Scientist: The target is the probable septum site-determining protein MinC from Prochlorococcus.

Target sequence: MSLNNLNKKENFISIQLLSENWAEELRLSIKGYQKGFIKINSGALPLTCKDINELKRICNGVGMEIISIESTNAESIVSASALGLNANLKLKDNVFTEVKSDFKDLSESKVNAALLFHKGTLRSGEVLEADEDILILGDVNPGATVLAGGNVMIWGRLLGIAHAGKYGNNQAKITALQLRPVQLRIANKIARGPKEKPELGLAEEATIQEEVIVIKPARTT

Starting minibinder: SLEERLEKVLERQSAVLEQLAEEAEERYSGDPEKLKAYLKRLFEIWISEIEYVVEEIKEAEKRERR

Predicted complex (target, then binder):
Amino acid sequence: MSLNNLNKKENFISIQLLSENWAEELRLSIKGYQKGFIKINSGALPLTCKDINELKRICNGVGMEIISIESTNAESIVSASALGLNANLKLKDNVFTEVKSDFKDLSESKVNAALLFHKGTLRSGEVLEADEDILILGDVNPGATVLAGGNVMIWGRLLGIAHAGKYGNNQAKITALQLRPVQLRIANKIARGPKEKPELGLAEEATIQEEVIVIKPARTT
Amino acid sequence: SLEERLEKVLERQSAVLEQLAEEAEERYSGDPEKLKAYLKRLFEIWISEIEYVVEEIKEAEKRERR
Repeated sequence: MSLNNLNKKENFISIQLLSENWAEELRLSIKGYQKGFIKINSGALPLTCKDINELKRICNGVGMEIISIESTNAESIVSASALGLNANLKLKDNVFTEVKSDFKDLSESKVNAALLFHKGTLRSGEVLEADEDILILGDVNPGATVLAGGNVMIWGRLLGIAHAGKYGNNQAKITALQLRPVQLRIANKIARGPKEKPELGLAEEATIQEEVIVIKPARTT
Repeated sequence: SLEERLEKVLERQSAVLEQLAEEAEERYSGDPEKLKAYLKRLFEIWISEIEYVVEEIKEAEKRERR
């Protein structure tokens, strides 16, 4: 490698991050570079959006711009793409290195261990029904109905009707990226049209609390 | 606008998640329990990240308002 090239030519480099000390690894790897573009292979590291922003900040500090993230970890792919980066999933990884051991859900009802995954928006007149949990990648439009024996999870907007725990499971939940339903039902409880506070980007979750359906931000508050 | 930027993020995320789900369906076709755990994990990951993403968009909007 020649060290006599101190010019202003833009650099295109590729860097592999291997350990939990990835910030230090990155700083050392880009030391001495100026303006350019960088591809990062983060391997199996489980990077959050905050971690990806740290990577961006480190690179920008020396004038480098991240153009893509390669990873075998799905969380890193989701995080990178959420921040507008090209994110490439590499095959052959144990994608469950980040999967939680979910023993805390022992009372989740063994009846609902299975999941029906539905890709696509449900349109007016459509009814999706299963005895399991249901995960929808799409919206549930007005006039559409979802009925699950367990939880209802909507990777999108709920604008129609959702019924979780249709066989009487009071612990069932309805979660969506935006809850603006015509009607919610959990077990034998009903909530209608009361909430109209659509906060953009705030995922919400409906559960039964003290015999009534309560809606709160999904995940911590 | 925040709404327009968030919409673009959500469209991108939907496409990426659909791709991840399709690849997972192939990868775990012989293990439905593993497939279901993976899909639920992807949903939970997004739920945990979306508030941070919205805050980042708001910060960017305040900085460059146009």

All structures and binding outcomes here are computed, not measured.

The first variant gives the binder p.Leu17Met, p.Glu25Gln, p.Lys40Gly and p.Val54Asp. On the target, Leu17 touches Leu137 and Trp155, Glu25 pairs with Lys119, Lys40 meets Asp133 and Met153, and Val54 touches Gly201. Should predicted binding rise or fall?

Colleague: Fall, most likely. Both salt bridges go, Met17 loses Leu137, and Asp54 sits near the target's Glu199, where like charges may repel. No single cause is isolated.

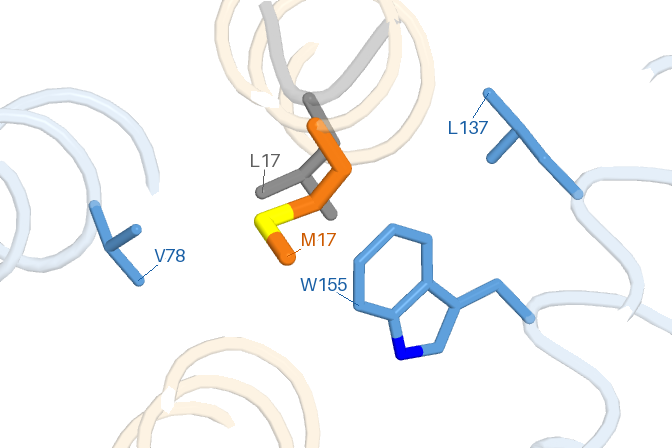
Binder p.Leu17Met (old side chain gray, new orange) with target Val78, Leu137 and Trp155 (blue). Only one of the repeated predictions is pictured each time, with dashes for its possible hydrogen bonds; the text counts only contacts that most of the models share.

Scientist: Is it predicted to bind better with p.Glu33Ala and p.Glu44Ala? Glu33 grazes target Ala113; Glu44 has no steady partner.

Colleague: Yes, predictions say better, so both stay. Neither alanine makes steady contact, though binder Lys36 gains a salt bridge to target Asp133. Shedding acidic groups may help indirectly.

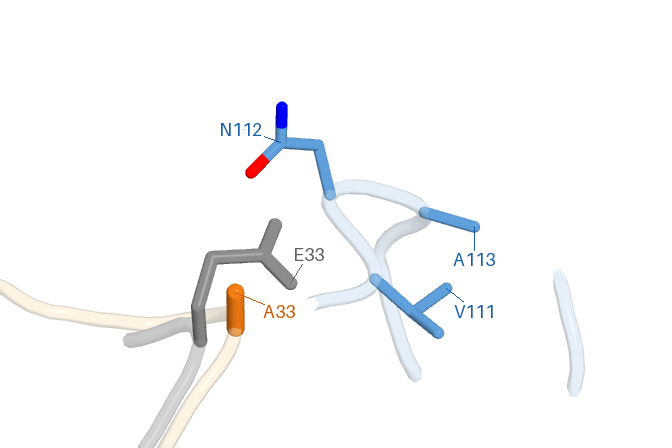
p.Glu33Ala with target Val111, Asn112 and Ala113.

Scientist: Is modelled binding worse or better with p.Glu18Lys and p.Tyr52Phe? Glu18 touches target Lys119 and Leu137; Tyr52 lies against Cys49 and Lys50 and hydrogen-bonds to Asn53.

Colleague: Worse, in the model. Phe52 lacks the hydroxyl for that bond, and Lys18 loses contact with Lys119, perhaps through repulsion.

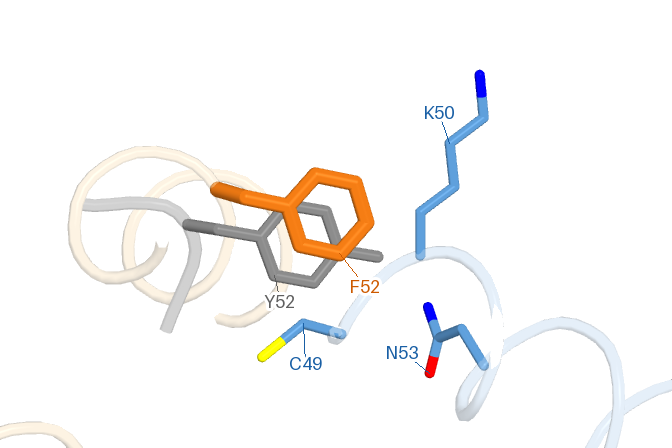
p.Tyr52Phe with target Cys49, Lys50 and Asn53.

Scientist: Would p.Leu17Phe and p.Arg27Lys help or hurt? Leu17 rests on target Leu137 and Trp155; Arg27 brushes Leu91.

Colleague: They are predicted to hurt. Lys27 reaches target Phe96, while Phe17 trades Trp155 for Phe117 and Leu135. Binder Trp46 also loses contacts, suggesting disturbed packing.

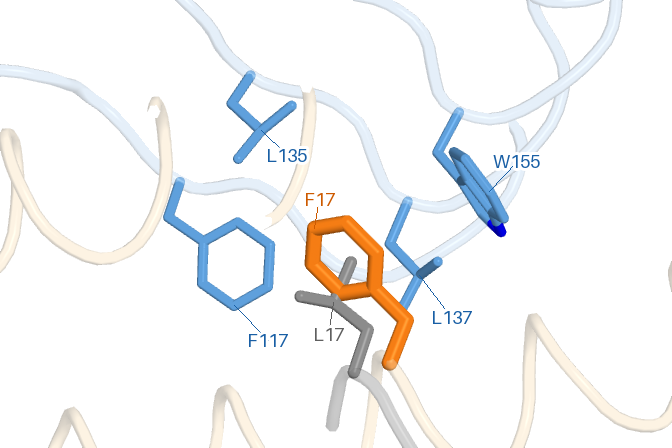
p.Leu17Phe with target Phe117, Leu135, Leu137 and Trp155.

Scientist: Would you expect p.Ile45Val to destabilise the complex? Ile45 sits against target Glu75 and Val78.

Colleague: No, it is likely stabilised, and Val45 stays. It keeps both partners, and binder Val9, Leu10 and Arg41 gain contacts. The smaller side chain may let the helices settle closer to the target.

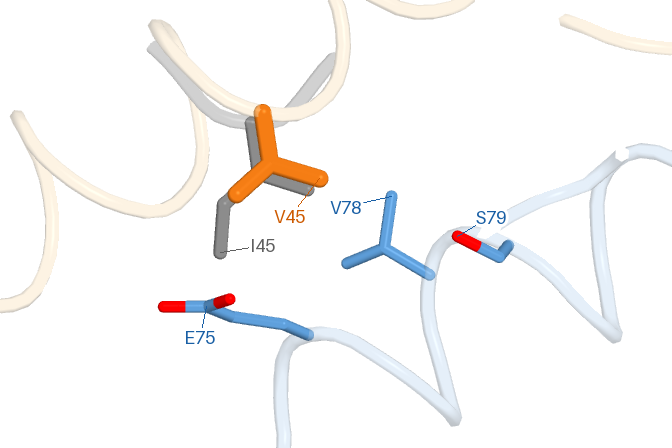
p.Ile45Val with target Glu75, Val78 and Ser79.

Scientist: What should p.Glu7Arg, p.Trp46Phe, p.Ser48Thr and p.Glu51Ala do to predicted binding? Glu7 skims target Arg157, Trp46 touches Ala82, Trp155 and Leu177, Ser48 has no steady partner, and Glu51 pairs with Arg219.

Colleague: Raise it, most likely; all are carried forward. Arg7 and Thr48 make no steady contact, and Ala51 loses the salt bridge. Phe46 nestles against target Val78 and Trp155, while binder Ser14 gains a hydrogen bond to Trp155. The smaller ring may fit better, but its contribution isn't isolated.

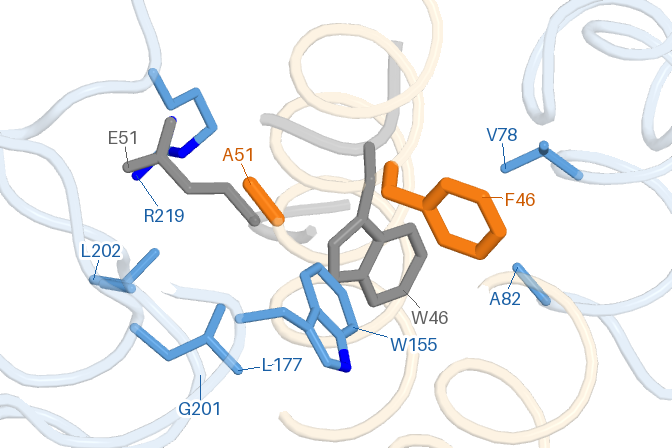
p.Trp46Phe and p.Glu51Ala with target residues including Val78, Trp155 and Arg219.

Scientist: Is computed binding better with p.Leu17Asn, p.Ala21Phe, p.Lys36Ile and p.Lys40Trp? Leu17 touches target Trp155, Ala21 touches Phe117, and both lysines pair with Asp133.

Colleague: No, it is predicted to be far worse. Asn17 hydrogen-bonds to Trp155 and the new rings find contacts, but the binder shifts and both salt bridges vanish. Added bulk and an unpaired Asp133 are plausible causes.

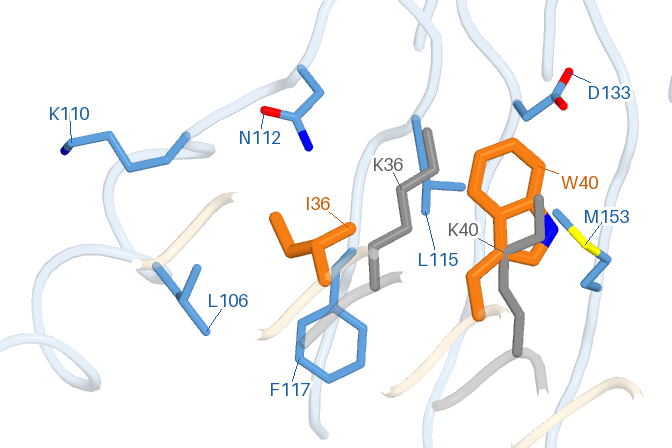
p.Lys36Ile and p.Lys40Trp with target residues including Leu115, Asp133 and Met153.

Scientist: Worse or better with p.Arg27Lys alone? Arg27 now only brushes target Leu89 and Leu91.

Colleague: Most likely neither, so Arg27 remains. Lys27 has no steady partner. That hints that Phe17 caused the earlier setback, although the background has changed.

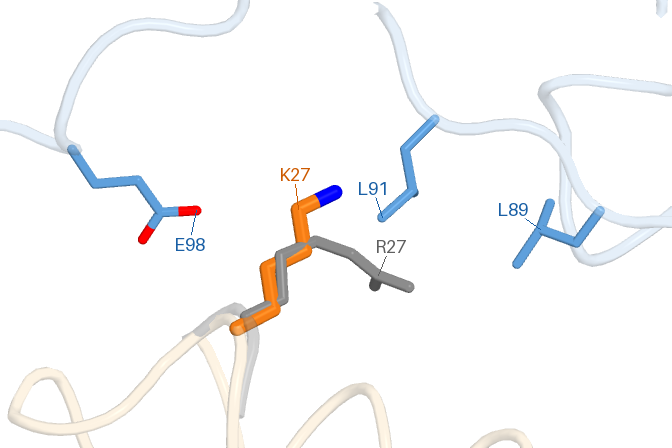
p.Arg27Lys with target Leu89, Leu91 and Glu98.

Scientist: Do p.Lys40Glu and p.Ile47Lys help or hurt? Lys40 meets target Asp133 and Met153; Ile47 touches Trp155, Ala203 and Ala218.

Colleague: They hurt badly, by prediction. Glu40 puts negative charge beside Asp133, and Lys47 loses Trp155 while bringing charge into a largely nonpolar patch. Either could be costly.

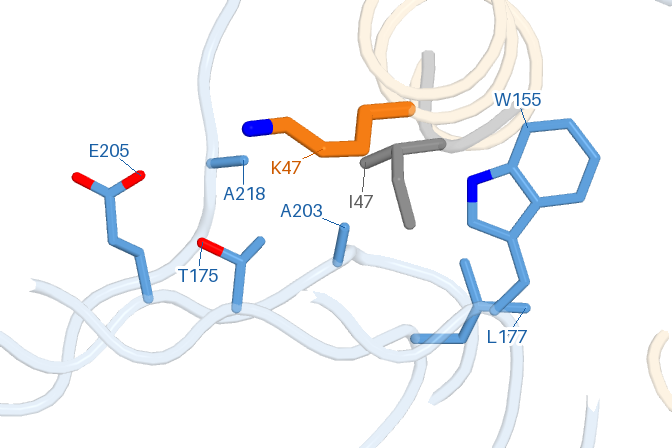
p.Ile47Lys with target residues including Trp155, Thr175, Ala203 and Ala218.

Scientist: Would you expect p.Leu17Phe, p.Glu22Asp, p.Ala33Glu and p.Ile47Val to destabilise the complex? Leu17 and Ile47 share target Trp155, Glu22 pairs with Lys119, and Ala33 grazes Ala113.

Colleague: No, stability likely stays the same, and none is kept. Asp22 preserves the salt bridge, Glu33 stays peripheral, and Val47 retains only Ala203. Phe17 holds Trp155 this time and adds Leu137, so its effect may depend on its surroundings.

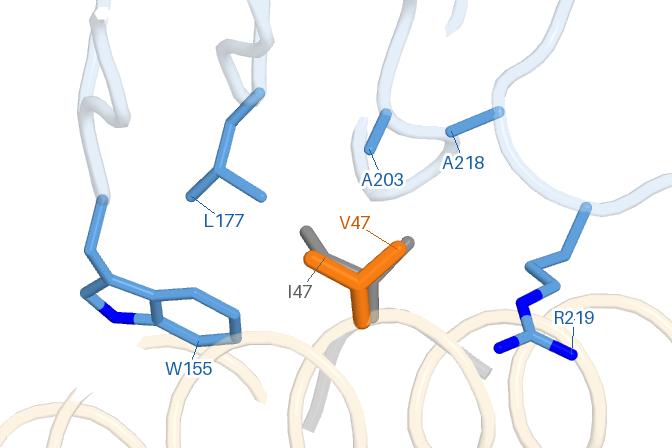
p.Ile47Val with target residues including Trp155, Ala203 and Ala218.

Scientist: Would p.Leu17Ile, p.Ala33Leu, p.Glu55Gly and p.Glu56Arg be expected to raise or lower binding? Leu17 touches target Trp155, Ala33 and Glu55 skim Ala113 and Arg219 respectively, and Glu56 hydrogen-bonds to Asn53.

Colleague: They are predicted to lower it. Ile17 and Leu33 add contacts, but Arg56 loses that bond, and binder Arg12 loses its bonds to the target backbone. Glycine may also loosen the helix.

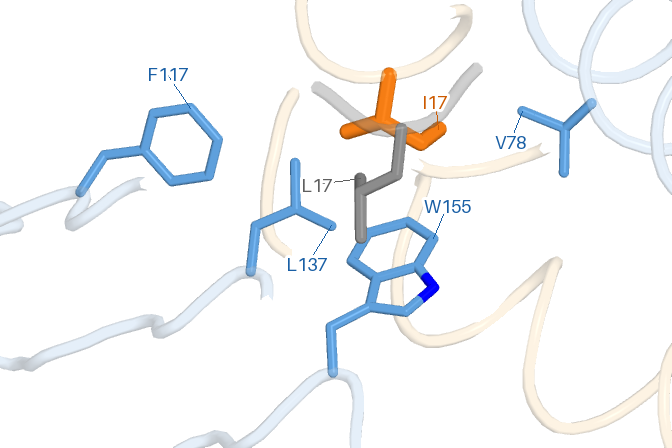
p.Leu17Ile with target Val78, Phe117, Leu137 and Trp155.

Scientist: Is the design expected to bind better with p.Val16Thr, p.Glu25Gln, p.Lys36Arg and p.Lys40Val? Val16 grazes target Ile77 and Ser81, Glu25 touches Phe117, and both lysines pair with Asp133, with Lys40 also touching Met153.

Colleague: Yes, the model favors it, making this the best design so far. Thr16 hydrogen-bonds to Ser81, Gln25 keeps Phe117, and Val40 keeps Met153. Arg36 lies along target Ala113, Ala114 and Leu115 and still pairs with Asp133, apparently making the charge at 40 dispensable.

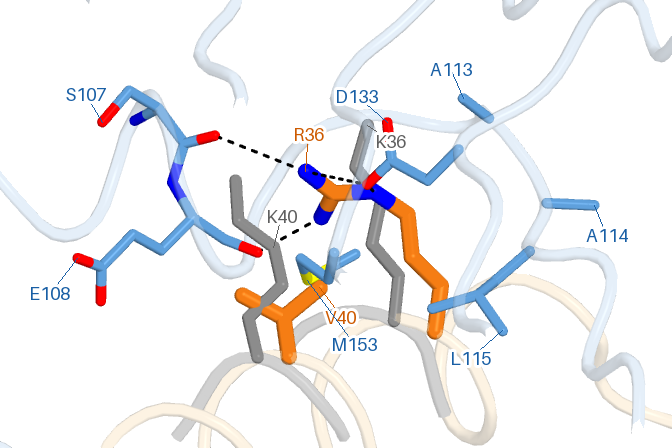
p.Lys36Arg and p.Lys40Val with target residues including Leu115, Asp133 and Met153.

Scientist: Worse or better with p.Arg12Lys, p.Gln13Phe, p.Ala33Asp and p.Val53Pro? Arg12 and Gln13 hydrogen-bond to the target backbone around Ala82, Val53 touches Ala82, and Ala33 grazes Ala113.

Colleague: Worse, most likely. Lys12 and Phe13 lose those bonds, Pro53 and Asp33 make only faint contact, and the binder shifts. The polar network probably positions it, though proline could also distort the helix.

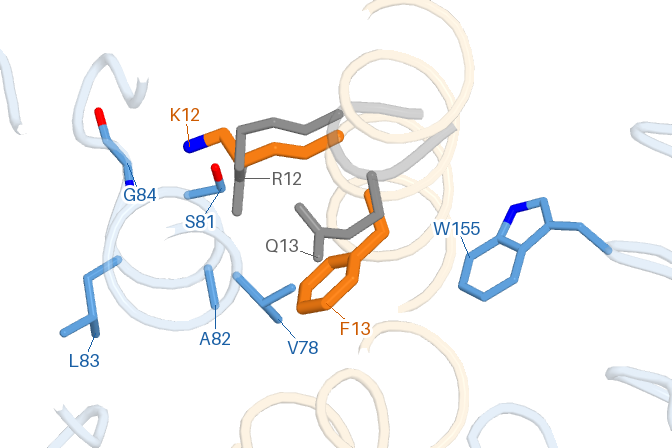
p.Gln13Phe and p.Arg12Lys with target residues including Val78, Ser81 and Ala82.

Scientist: Would p.Glu22Tyr help or hurt? Glu22 pairs with target Lys119.

Colleague: Neither, by prediction, so Glu22 remains. Tyr22 rests on target Phe117, perhaps offsetting the lost salt bridge.

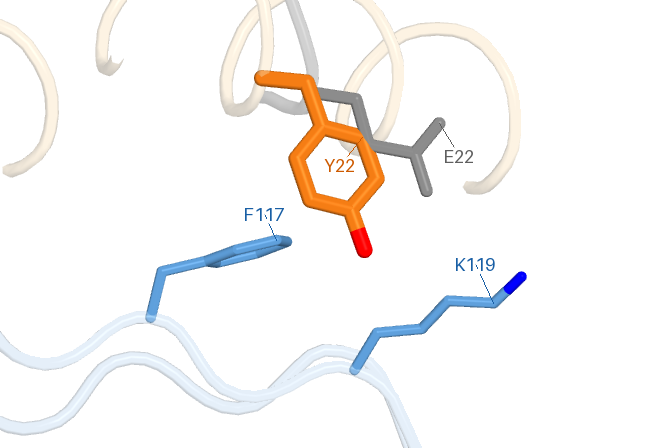
p.Glu22Tyr with target Phe117 and Lys119.

Scientist: Would you expect p.Leu10Gln and p.Glu22Pro to destabilise the complex? Leu10 touches target Trp155, and Glu22 has that salt bridge.

Colleague: Yes, it is likely destabilised. Both residues lose their partners and the binder shifts. Since tyrosine was tolerated at 22, lost nonpolar packing or proline's strain on the helix seems likelier than lost charge.

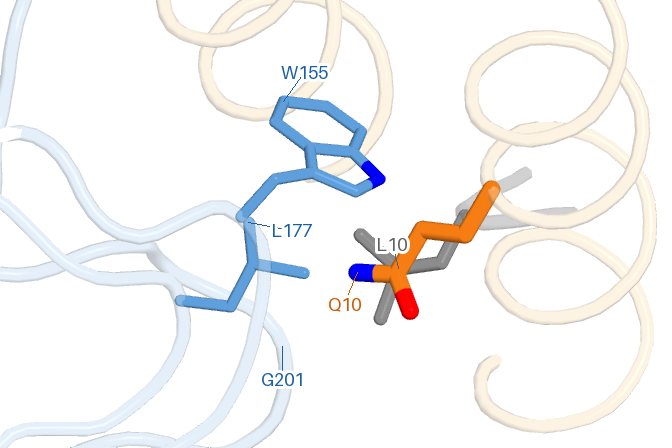
p.Leu10Gln with target Trp155, Leu177 and Gly201.

Scientist: Should predicted binding rise or fall with p.Leu6Val, p.Arg36Asp, p.Tyr52Trp and p.Val53Ile? On the target, Leu6 touches Leu200, Arg36 pairs with Asp133, Tyr52 bonds to Asn53, and Val53 touches Ala82.

Colleague: It is expected to fall sharply. Val6 keeps Leu200, and Ile53 moves to Cys49 and Leu83. Asp36 bonds to Leu115's backbone but cannot pair with Asp133, and binder Trp52 and Glu56 make no hydrogen bond to Asn53. Those polar losses probably contribute.

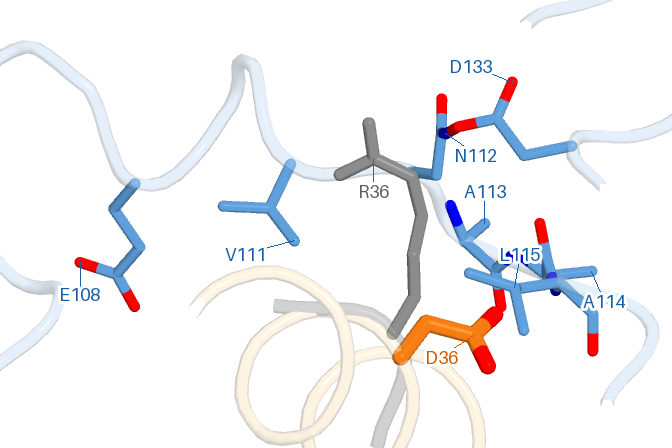
p.Arg36Asp with target residues including Ala113, Leu115 and Asp133.

Scientist: Which design comes out best?

Colleague: The variant that added Thr16, Gln25, Arg36 and Val40. It is predicted to bind far better than the start, with a confidently modelled interface.

Final sequence: SLEERLRKVLERQSATLEQLAEEAQERYSGDPAKLRAYLVRLFAVFITEIAYVVEEIKEAEKRERR

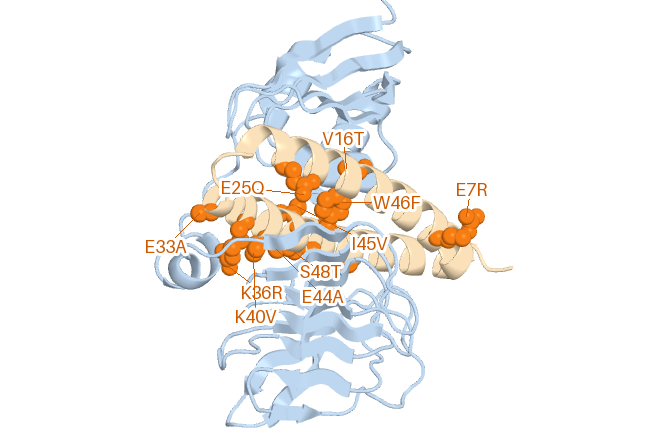
The final complex, target pale blue and binder pale orange, with side chains that differ from the start as orange spheres.

Scientist: What does this target want from a binder?

Colleague: The predictions favor nonpolar side chains around target Trp155, supplied by binder Leu10, Leu17, Phe43, Phe46, Ile47 and Ile50, with compact Val45 against target Val78. They favor hydrogen bonding from binder Arg12, Gln13 and Thr16 to the target helix around Ser81, and from Tyr52 and Glu56 to target Asn53. Binder position 36 seems to need positive charge for target Asp133, while valine at 40 suffices against Met153. Positions 22 and 27 tolerate some change.

Though mostly judged from combined mutations, the predictions argue against acidic residues near target Asp133 or Glu199, polar replacements around Trp155, added bulk at binder positions 21 and 40, and proline or glycine within the helices.